User: The target is a thioesterase. What is the site like, and where does this 93-residue minibinder sit?

Target sequence: MSAVYTKKVEVRWSDLDPNFHLRHSVYYDWGAYVRMSFMTENGITPSLLQQYQIGPILFREECVFKREISFNDQVELTLHICKSTRDMSRWTMKHEIWKNKDTLSAILHIDGAWLDTHKRKLAVPPDSFREIFDSIPKSDDFVWIENK

Starting binder: GQYFPFEAKILDEYFGDNLNENLVDAMIRYIRDFFLWMLDLDEDPKQKAIIREKLRELDEIEADFRANPGDVRGAGMELLRLYFRLFDDVFGQ

Modelled complex:
């Protein structure tokens, strides 16, 4: 069984370098777009983040670049969760970036957390966010981690 | 550089040794994308104006960092401060 969240993204002329290849920073912006789209589609909006006084932030990101992406390519990103604390305060997410449905072009790993935006510290998200977060497909190598 | 105690604690405890020029670049990109997401979904002109002001402040932080890229700690603190201040100013925290 594999539940997969997939989002199409648009390659724009402004995303290309002078050789008409996708600039590397665009891969990370696509990852952010996909994660924020997931939040929006599942009812996590700016107003809800304000209500609970939490916000997501990244502590680390890595990309492995495999194949170049060009203007005419049809690009999709997946979303999986690879690691999480039991209280879901810290996590690692993975994006696979596929072109033309058949070519894996890049892999992103993103380490992040929820922050309490009022108290300015790590937040444990409310149970309603937990249910939404549980709907993110887990990678085959998913592990629970401890807060240290 | 200014010192922000709560932001410094977050940098030390959660970013740790991973804080470098590349991670500051990543924070700038992420925060810009996040603020643009908030701007796109906001329908209140006053809140949108505040978010646009924060985007201008982000540009200033980026320019300061580009002028002194060795100051990853200073940049990180300013970026976290801006992140938290957005919520304070837009939502009246």
């Amino acid at each position: 069984m594999s539940a997969v969240y997939t989002k199409k993204v648009e390659v724009r002329w402004s995303d290309l370098d002078p050789n008409f290849h996708l600039r590397h920073s665009v891969y990370y912006d696509w990852g952010a777009y996909v994660r924020m789209s997931f939040m929006t589609e599942n009812g996590i909006t700016p107003s809800l983040l304000q209500q609970y006084q939490i916000g997501p932030i990244l502590f680390r990101e890595e990309c492995v670049f495999k194949r170049e992406i060009s203007f005419n390519d049809q690009v999709e990103l997946t979303l999986h969760i690879c690691k999480s604390t039991r209280d879901m305060s810290r996590w690692t997410m993975k994006h696979e970036i596929w072109k033309n449905k058949d070519t894996l072009s890049a892999i992103l790993h993103i380490d992040g957390a929820w922050l309490d935006t009022h108290k300015r510290k790590l937040a444990v998200p409310p149970d309603s966010f937990r249910e939404i977060f549980d709907s993110i497909p887990k990678s085959d190598d998913f592990v629970w981690i401890e807060n240290k | 550089g200014q010192y922000f105690p709560f932001e410094a604690k977050i940098l030390d405890e959660y970013f740790g040794d991973n804080l470098n020029e590349n991670l500051v670049d990543a924070m700038i990109r992420y925060i810009r994308d996040f603020f643009l997401w908030m701007l796109d979904l906001d329908e209140d002109p006053k809140q949108k104006a505040i978010i646009r002001e924060k985007l201008r402040e982000l540009d200033e932080i980026e320019a300061d960092f580009r002028a002194n890229p060795g100051d990853v700690r200073g940049a990180g603190m300013e970026l976290l401060r801006l992140y938290f201040r957005l919520f304070d100013d837009v939502f009246g925290q």

Advisor: The site is a largely hydrophobic surface of helices, strands and loops, bordered by charged residues. The binder covers it with helices 1, 2 and 4. All structures and binding effects discussed here are computed, not measured.

User: What happens on changing the binder's tryptophan 37 to phenylalanine?

Advisor: Trp37, in helix 2, lies against the target's Met36, Met39, Thr45, Pro46 and Leu49, and hydrogen bonds to Thr40. The change is predicted to be strongly deleterious, so the starting design remains the incumbent. Phe37 reaches only Met36 and Pro46. Its smaller ring probably underfills the patch, and it lacks the indole NH for hydrogen bonding.

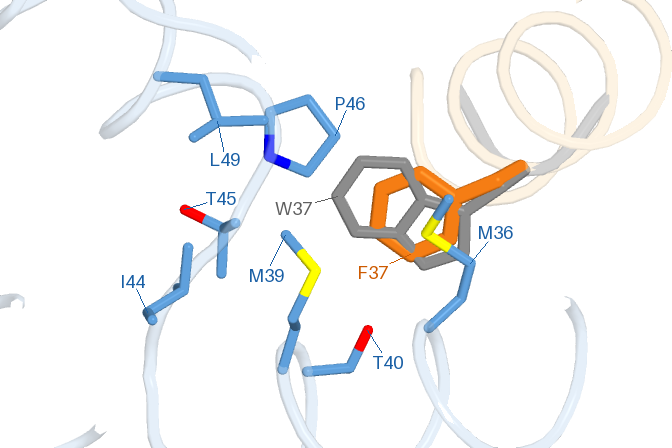
Tryptophan 37 to phenylalanine, with the old side chain gray, the new one orange, and target residues including Met36, Thr40 and Pro46 blue. Dashes in these pictures mark polar contacts in a single prediction; the text counts only contacts that most of the models share.

User: And isoleucine 10 to tryptophan?

Advisor: Ile10, in helix 1, only grazes the target's Phe59, Arg120 and Lys121. Tryptophan is predicted to impair binding severely and is dropped. This variant has no reliably modelled placement, so contacts cannot explain the result, though the indole may simply be too bulky.

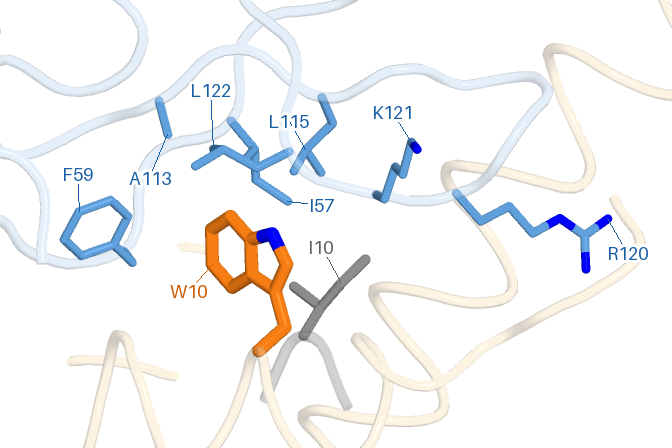
Isoleucine 10 to tryptophan, near target Phe59, Arg120, Lys121 and Leu122.

User: What about phenylalanine 6 to glutamate?

Advisor: Phe6, also in helix 1, rests against the target's Arg120. This change is predicted to be beneficial, and the variant becomes the incumbent. Glu6 touches the same arginine. No salt bridge appears, but an acidic side chain plausibly suits this positively charged edge better than an aromatic ring.

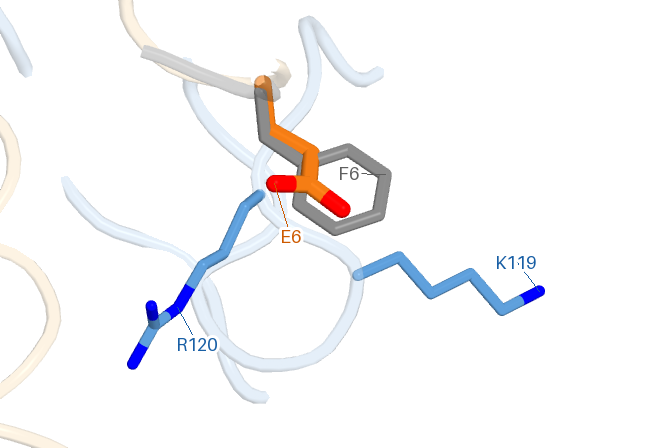
Phenylalanine 6 to glutamate, beside target Lys119 and Arg120.

User: With Glu6 in place, how does phenylalanine 84 to tryptophan fare?

Advisor: Phe84, in helix 4, contacts the target's Leu115, Thr117 and Arg120. The larger ring is predicted to impair binding, so phenylalanine stays. Trp84 meets the same residues, leaving the cause unclear; its shape may fit them less well.

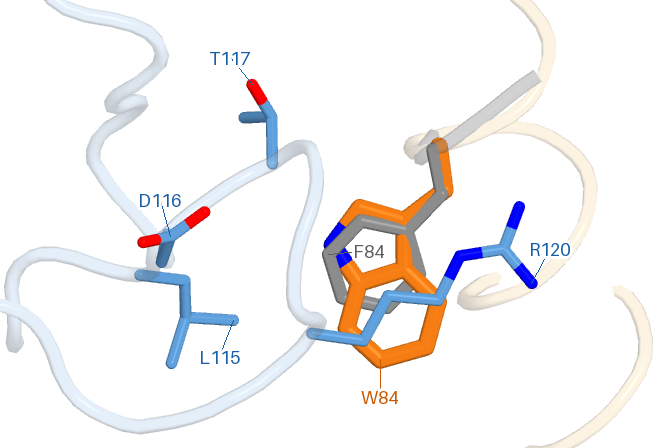
Phenylalanine 84 to tryptophan, with target Leu115, Thr117 and Arg120.

User: What does phenylalanine 91 to methionine do?

Advisor: Phe91, late in helix 4, leans on the target's Pro46 and Gln50. The change is predicted to be neutral, and the incumbent stands. Met91 keeps only Gln50, suggesting that the ring's contact with Pro46 adds little.

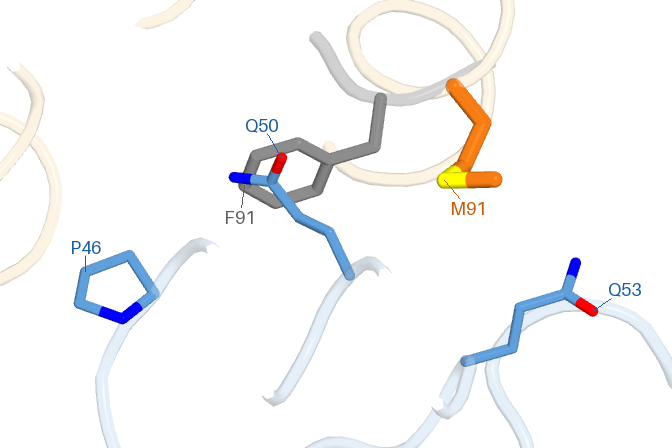
Phenylalanine 91 to methionine, near target Pro46, Gln50 and Gln53.

User: And phenylalanine 84 to glutamine?

Advisor: This replaces the ring lying against the target's Leu115, Thr117 and Arg120. It is predicted to be highly deleterious and is not kept. No dependable bound arrangement emerges. Taken with the tryptophan variant, this suggests a need for a nonpolar group of about phenylalanine's size.

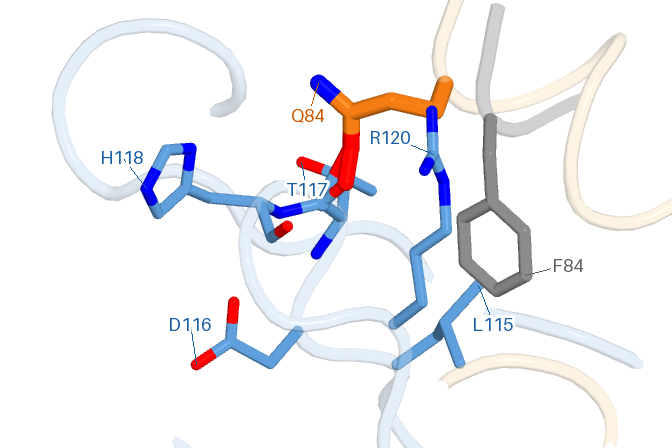
Phenylalanine 84 to glutamine, with target Leu115, Thr117 and Arg120.

User: How about tyrosine 83 to valine?

Advisor: Tyr83, in helix 4, covers the target's Gly55 and Ile57 and hydrogen bonds to the backbone of Pro56. Valine is predicted to impair binding greatly, so tyrosine remains. Val83 makes no stable target contact, although the binder's Phe87 picks up the target's Ile54. Valine is probably too short to reach the strand, and it has no hydroxyl.

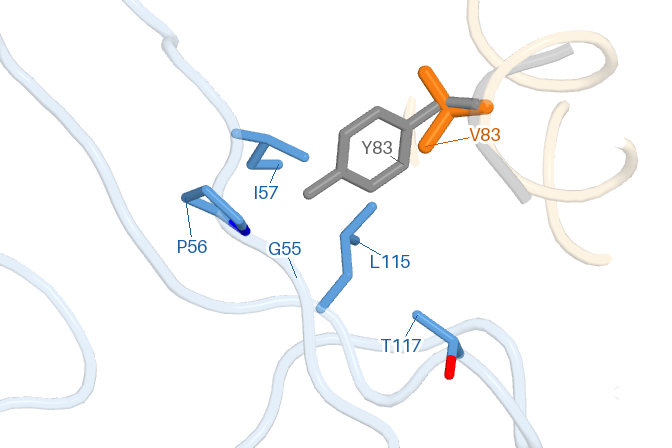
Tyrosine 83 to valine, beside target Gly55, Pro56 and Ile57.

User: What follows from changing tyrosine 30 to asparagine?

Advisor: Tyr30, in helix 2, touches the target's Met36, Pro56, Ile57 and Leu58, with a hydrogen bond to the Pro56 backbone. Asparagine is predicted to improve binding and joins Glu6 in the incumbent. Asn30 still touches Leu58 and hydrogen bonds to the target's Arg35 and Glu61.

Elsewhere, binder Ala26 gains contact with target Arg60, binder Tyr83 bonds to the backbone of target Gly55, and binder Leu41 loses target Thr40. An amide both donates and accepts hydrogen bonds, which likely suits the oppositely charged pair beside it.

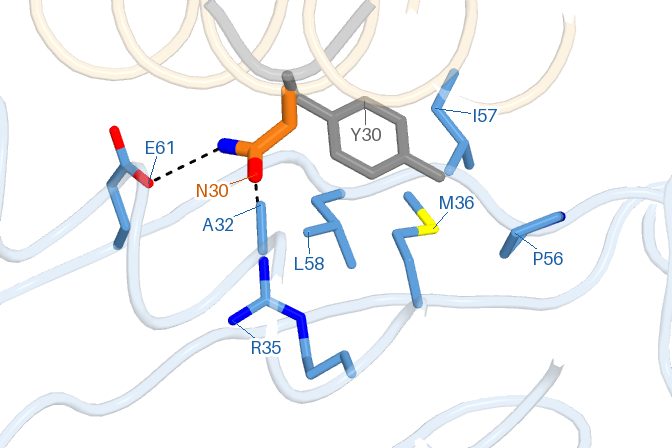
Tyrosine 30 to asparagine, among target Arg35, Pro56, Leu58 and Glu61.

User: And leucine 23 to histidine?

Advisor: In the incumbent, Leu23 of helix 2 just brushes the target's Phe59. The change is predicted to be beneficial and is carried forward. His23 lies against the target's Arg60. The binder's Ile10 and Glu13 gain target Leu122 as its Tyr14 loses that contact, its Phe87 reaches target Leu49, and its Tyr83 gives up the bond to target Gly55. A flat polar ring may suit the arginine, though these wider shifts could also contribute.

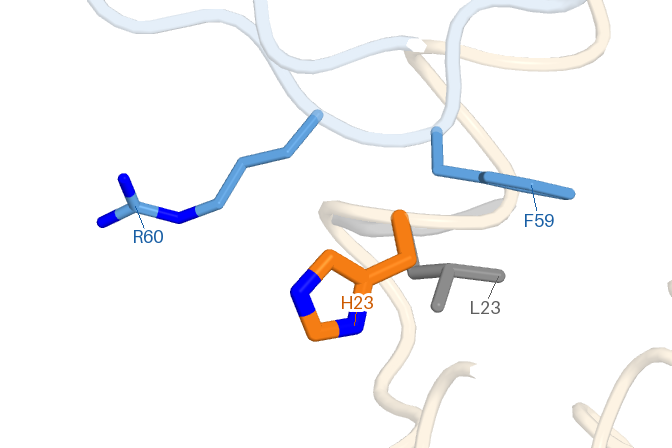
Leucine 23 to histidine, near target Phe59 and Arg60.

User: What about leucine 41 to glycine?

Advisor: Leu41, at the end of helix 2, touches the target's Pro46. Removing its side chain is predicted to be neutral, leaving the incumbent as it is. Gly41 has no persistent target contact, so this bit of packing seems dispensable.

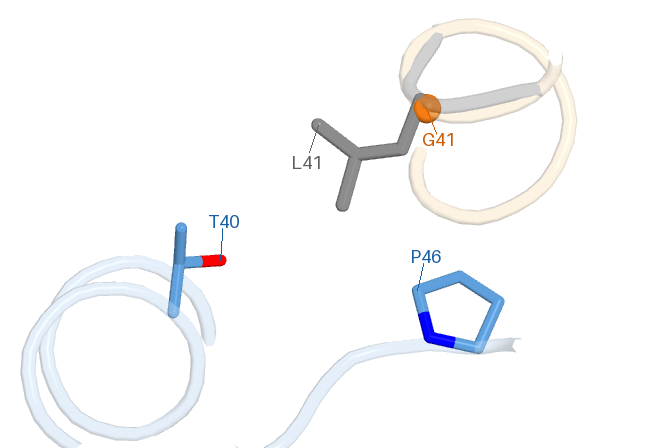
Leucine 41 to glycine, beside target Thr40 and Pro46.

User: How does aspartate 88 to alanine compare?

Advisor: Asp88, in helix 4, forms a salt bridge with the target's Arg120. Alanine is predicted to leave binding about the same and is not adopted. Ala88 has no steady partner on the target. The bridge may matter little because the binder's Glu6 and Glu7 already sit by that arginine.

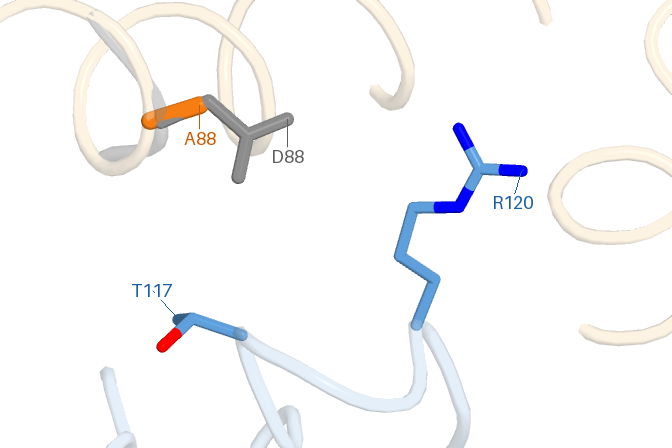
Aspartate 88 to alanine, with target Thr117 and Arg120.

User: And aspartate 33 to glutamate?

Advisor: Asp33, in helix 2, touches the target's Ala32 and sits near the like charge of its Asp29. The longer acid is predicted to be neutral, so the incumbent holds. Glu33 keeps both neighbors and the same charge, which probably explains the similar result.

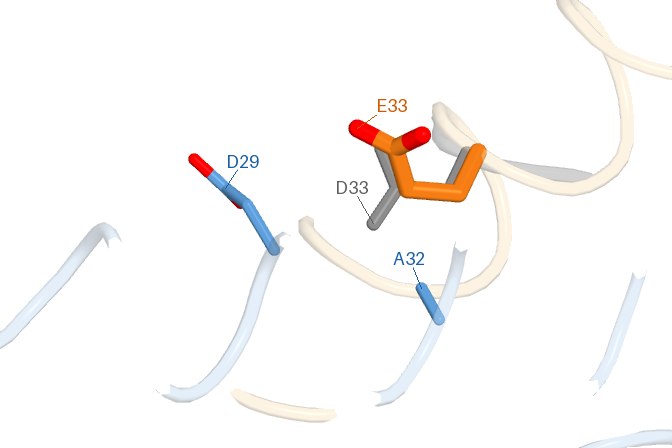
Aspartate 33 to glutamate, near target Asp29 and Ala32.

User: What does leucine 41 to glutamine do?

Advisor: Here a polar side chain replaces the leucine resting on the target's Pro46. Binding is predicted to be essentially unchanged, and Leu41 stays. Gln41 still meets Pro46. As with glycine, the position appears not to need a hydrophobic group.

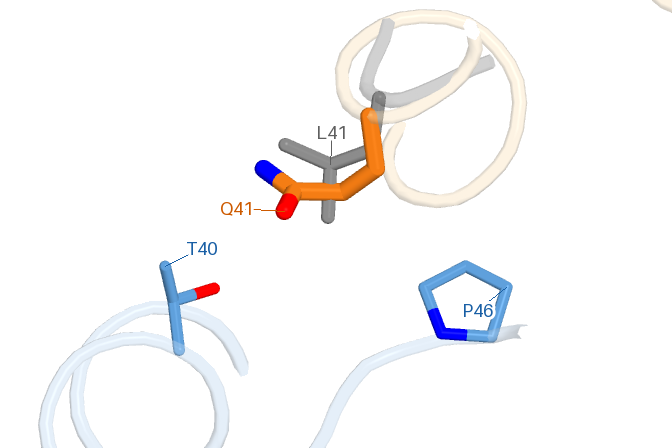
Leucine 41 to glutamine, beside target Thr40 and Pro46.

User: How about phenylalanine 87 to tryptophan?

Advisor: Phe87, in helix 4, contacts the target's Leu49 and Thr117. This variant is predicted to be neutral and does not replace the incumbent. Trp87 keeps both contacts and adds the target's Gln50. There seems to be room for a larger ring, but little to gain from it.

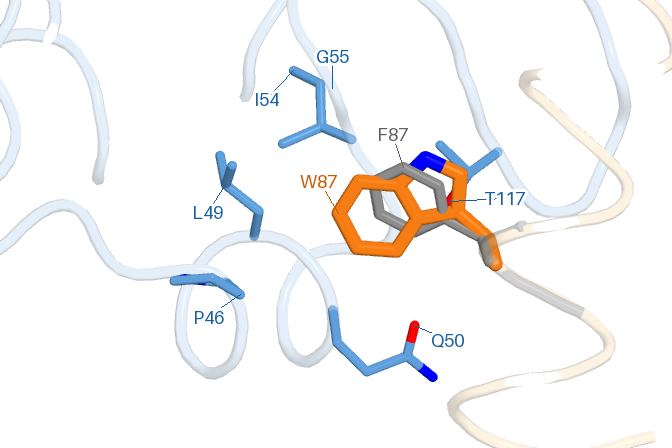
Phenylalanine 87 to tryptophan, among target Leu49, Gln50 and Thr117.

User: And aspartate 33 to proline?

Advisor: This removes the acid beside the target's Ala32 and Asp29. The change is predicted to be neutral and is left out. Pro33 retains Ala32, and the binder's Gln93 gains a hydrogen bond to the backbone of target Thr117. Proline usually strains a helix, which might offset relief from repulsion, or the repulsion may be weak to begin with.

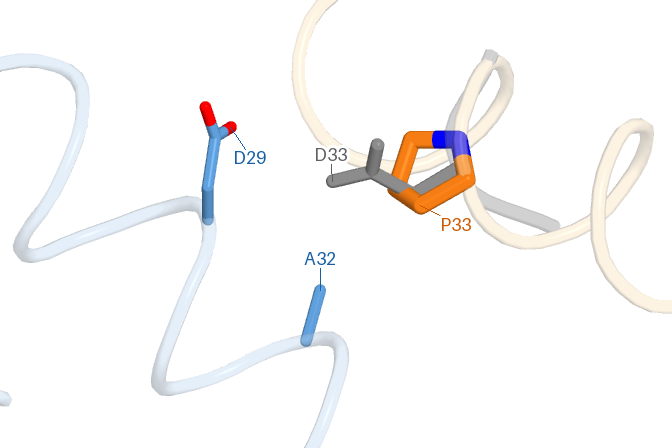
Aspartate 33 to proline, near target Asp29 and Ala32.

User: What happens with aspartate 33 to arginine?

Advisor: This reverses the charge of the residue touching the target's Ala32 and facing its Asp29. It is predicted neither to improve nor to impair binding appreciably, so Asp33 stays. Arg33 forms salt bridges with the target's Asp29 and Glu61 and contacts its Tyr28 and Ala32, while the binder's Arg29 loses Tyr28. The bridges may only repay that loss and the cost of shedding water. Across these variants, charge at position 33 seems to matter little.

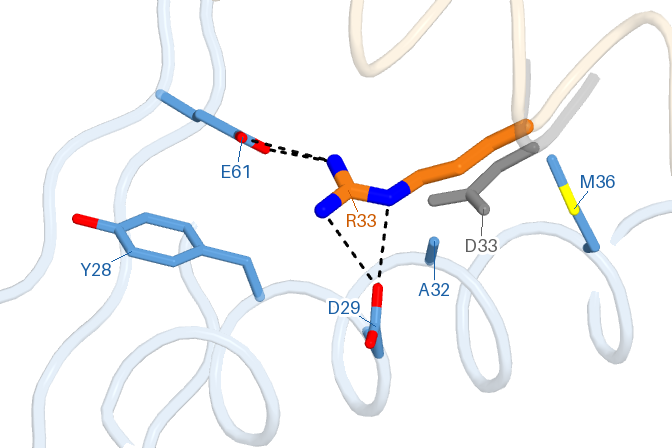
Aspartate 33 to arginine, with target Tyr28, Asp29, Ala32 and Glu61.

User: Which design ranks highest overall?

Advisor: It combines phenylalanine 6 to glutamate, tyrosine 30 to asparagine and leucine 23 to histidine. Together these changes are predicted to improve binding greatly over the start, and the interface is modelled with confidence.

Final binder: GQYFPEEAKILDEYFGDNLNENHVDAMIRNIRDFFLWMLDLDEDPKQKAIIREKLRELDEIEADFRANPGDVRGAGMELLRLYFRLFDDVFGQ

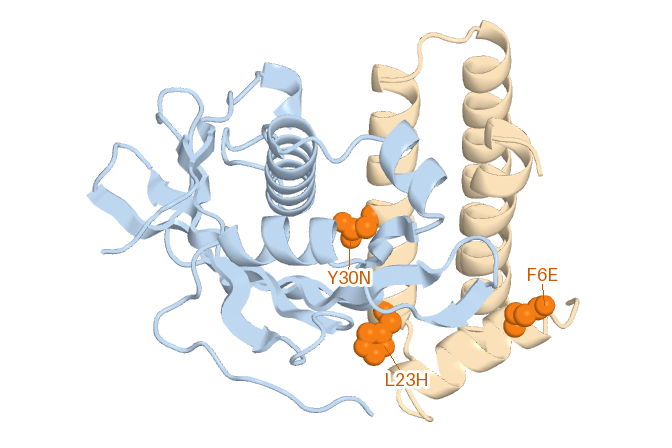
The whole final complex, with the target pale blue, the binder pale orange, and the side chains that differ from the start as orange spheres.

User: What does this target want from a binder?

Advisor: The predictions favor well-fitted aromatic anchors: Trp37 on the target's helical patch around Met36 and Thr40, Tyr83 reaching the backbone of target Pro56, and Phe84 against target Leu115, Thr117 and Arg120. The binder's Phe34, Tyr14 and Phe15 add packing, though no variant tests them.

Beside the target's charged residues, they favor polar partners: an acid at binder position 6 near Arg120, a small amide at 30 bonding to Arg35 and Glu61, and histidine at 23 against Arg60. Binder positions 33, 41, 87, 88 and 91 tolerate the changes tried, and extra contacts there bring no clear predicted gain.

The predictions argue against shrinking the binder's Trp37 or Tyr83, making Phe84 larger or polar, and putting a residue as bulky as tryptophan at position 10.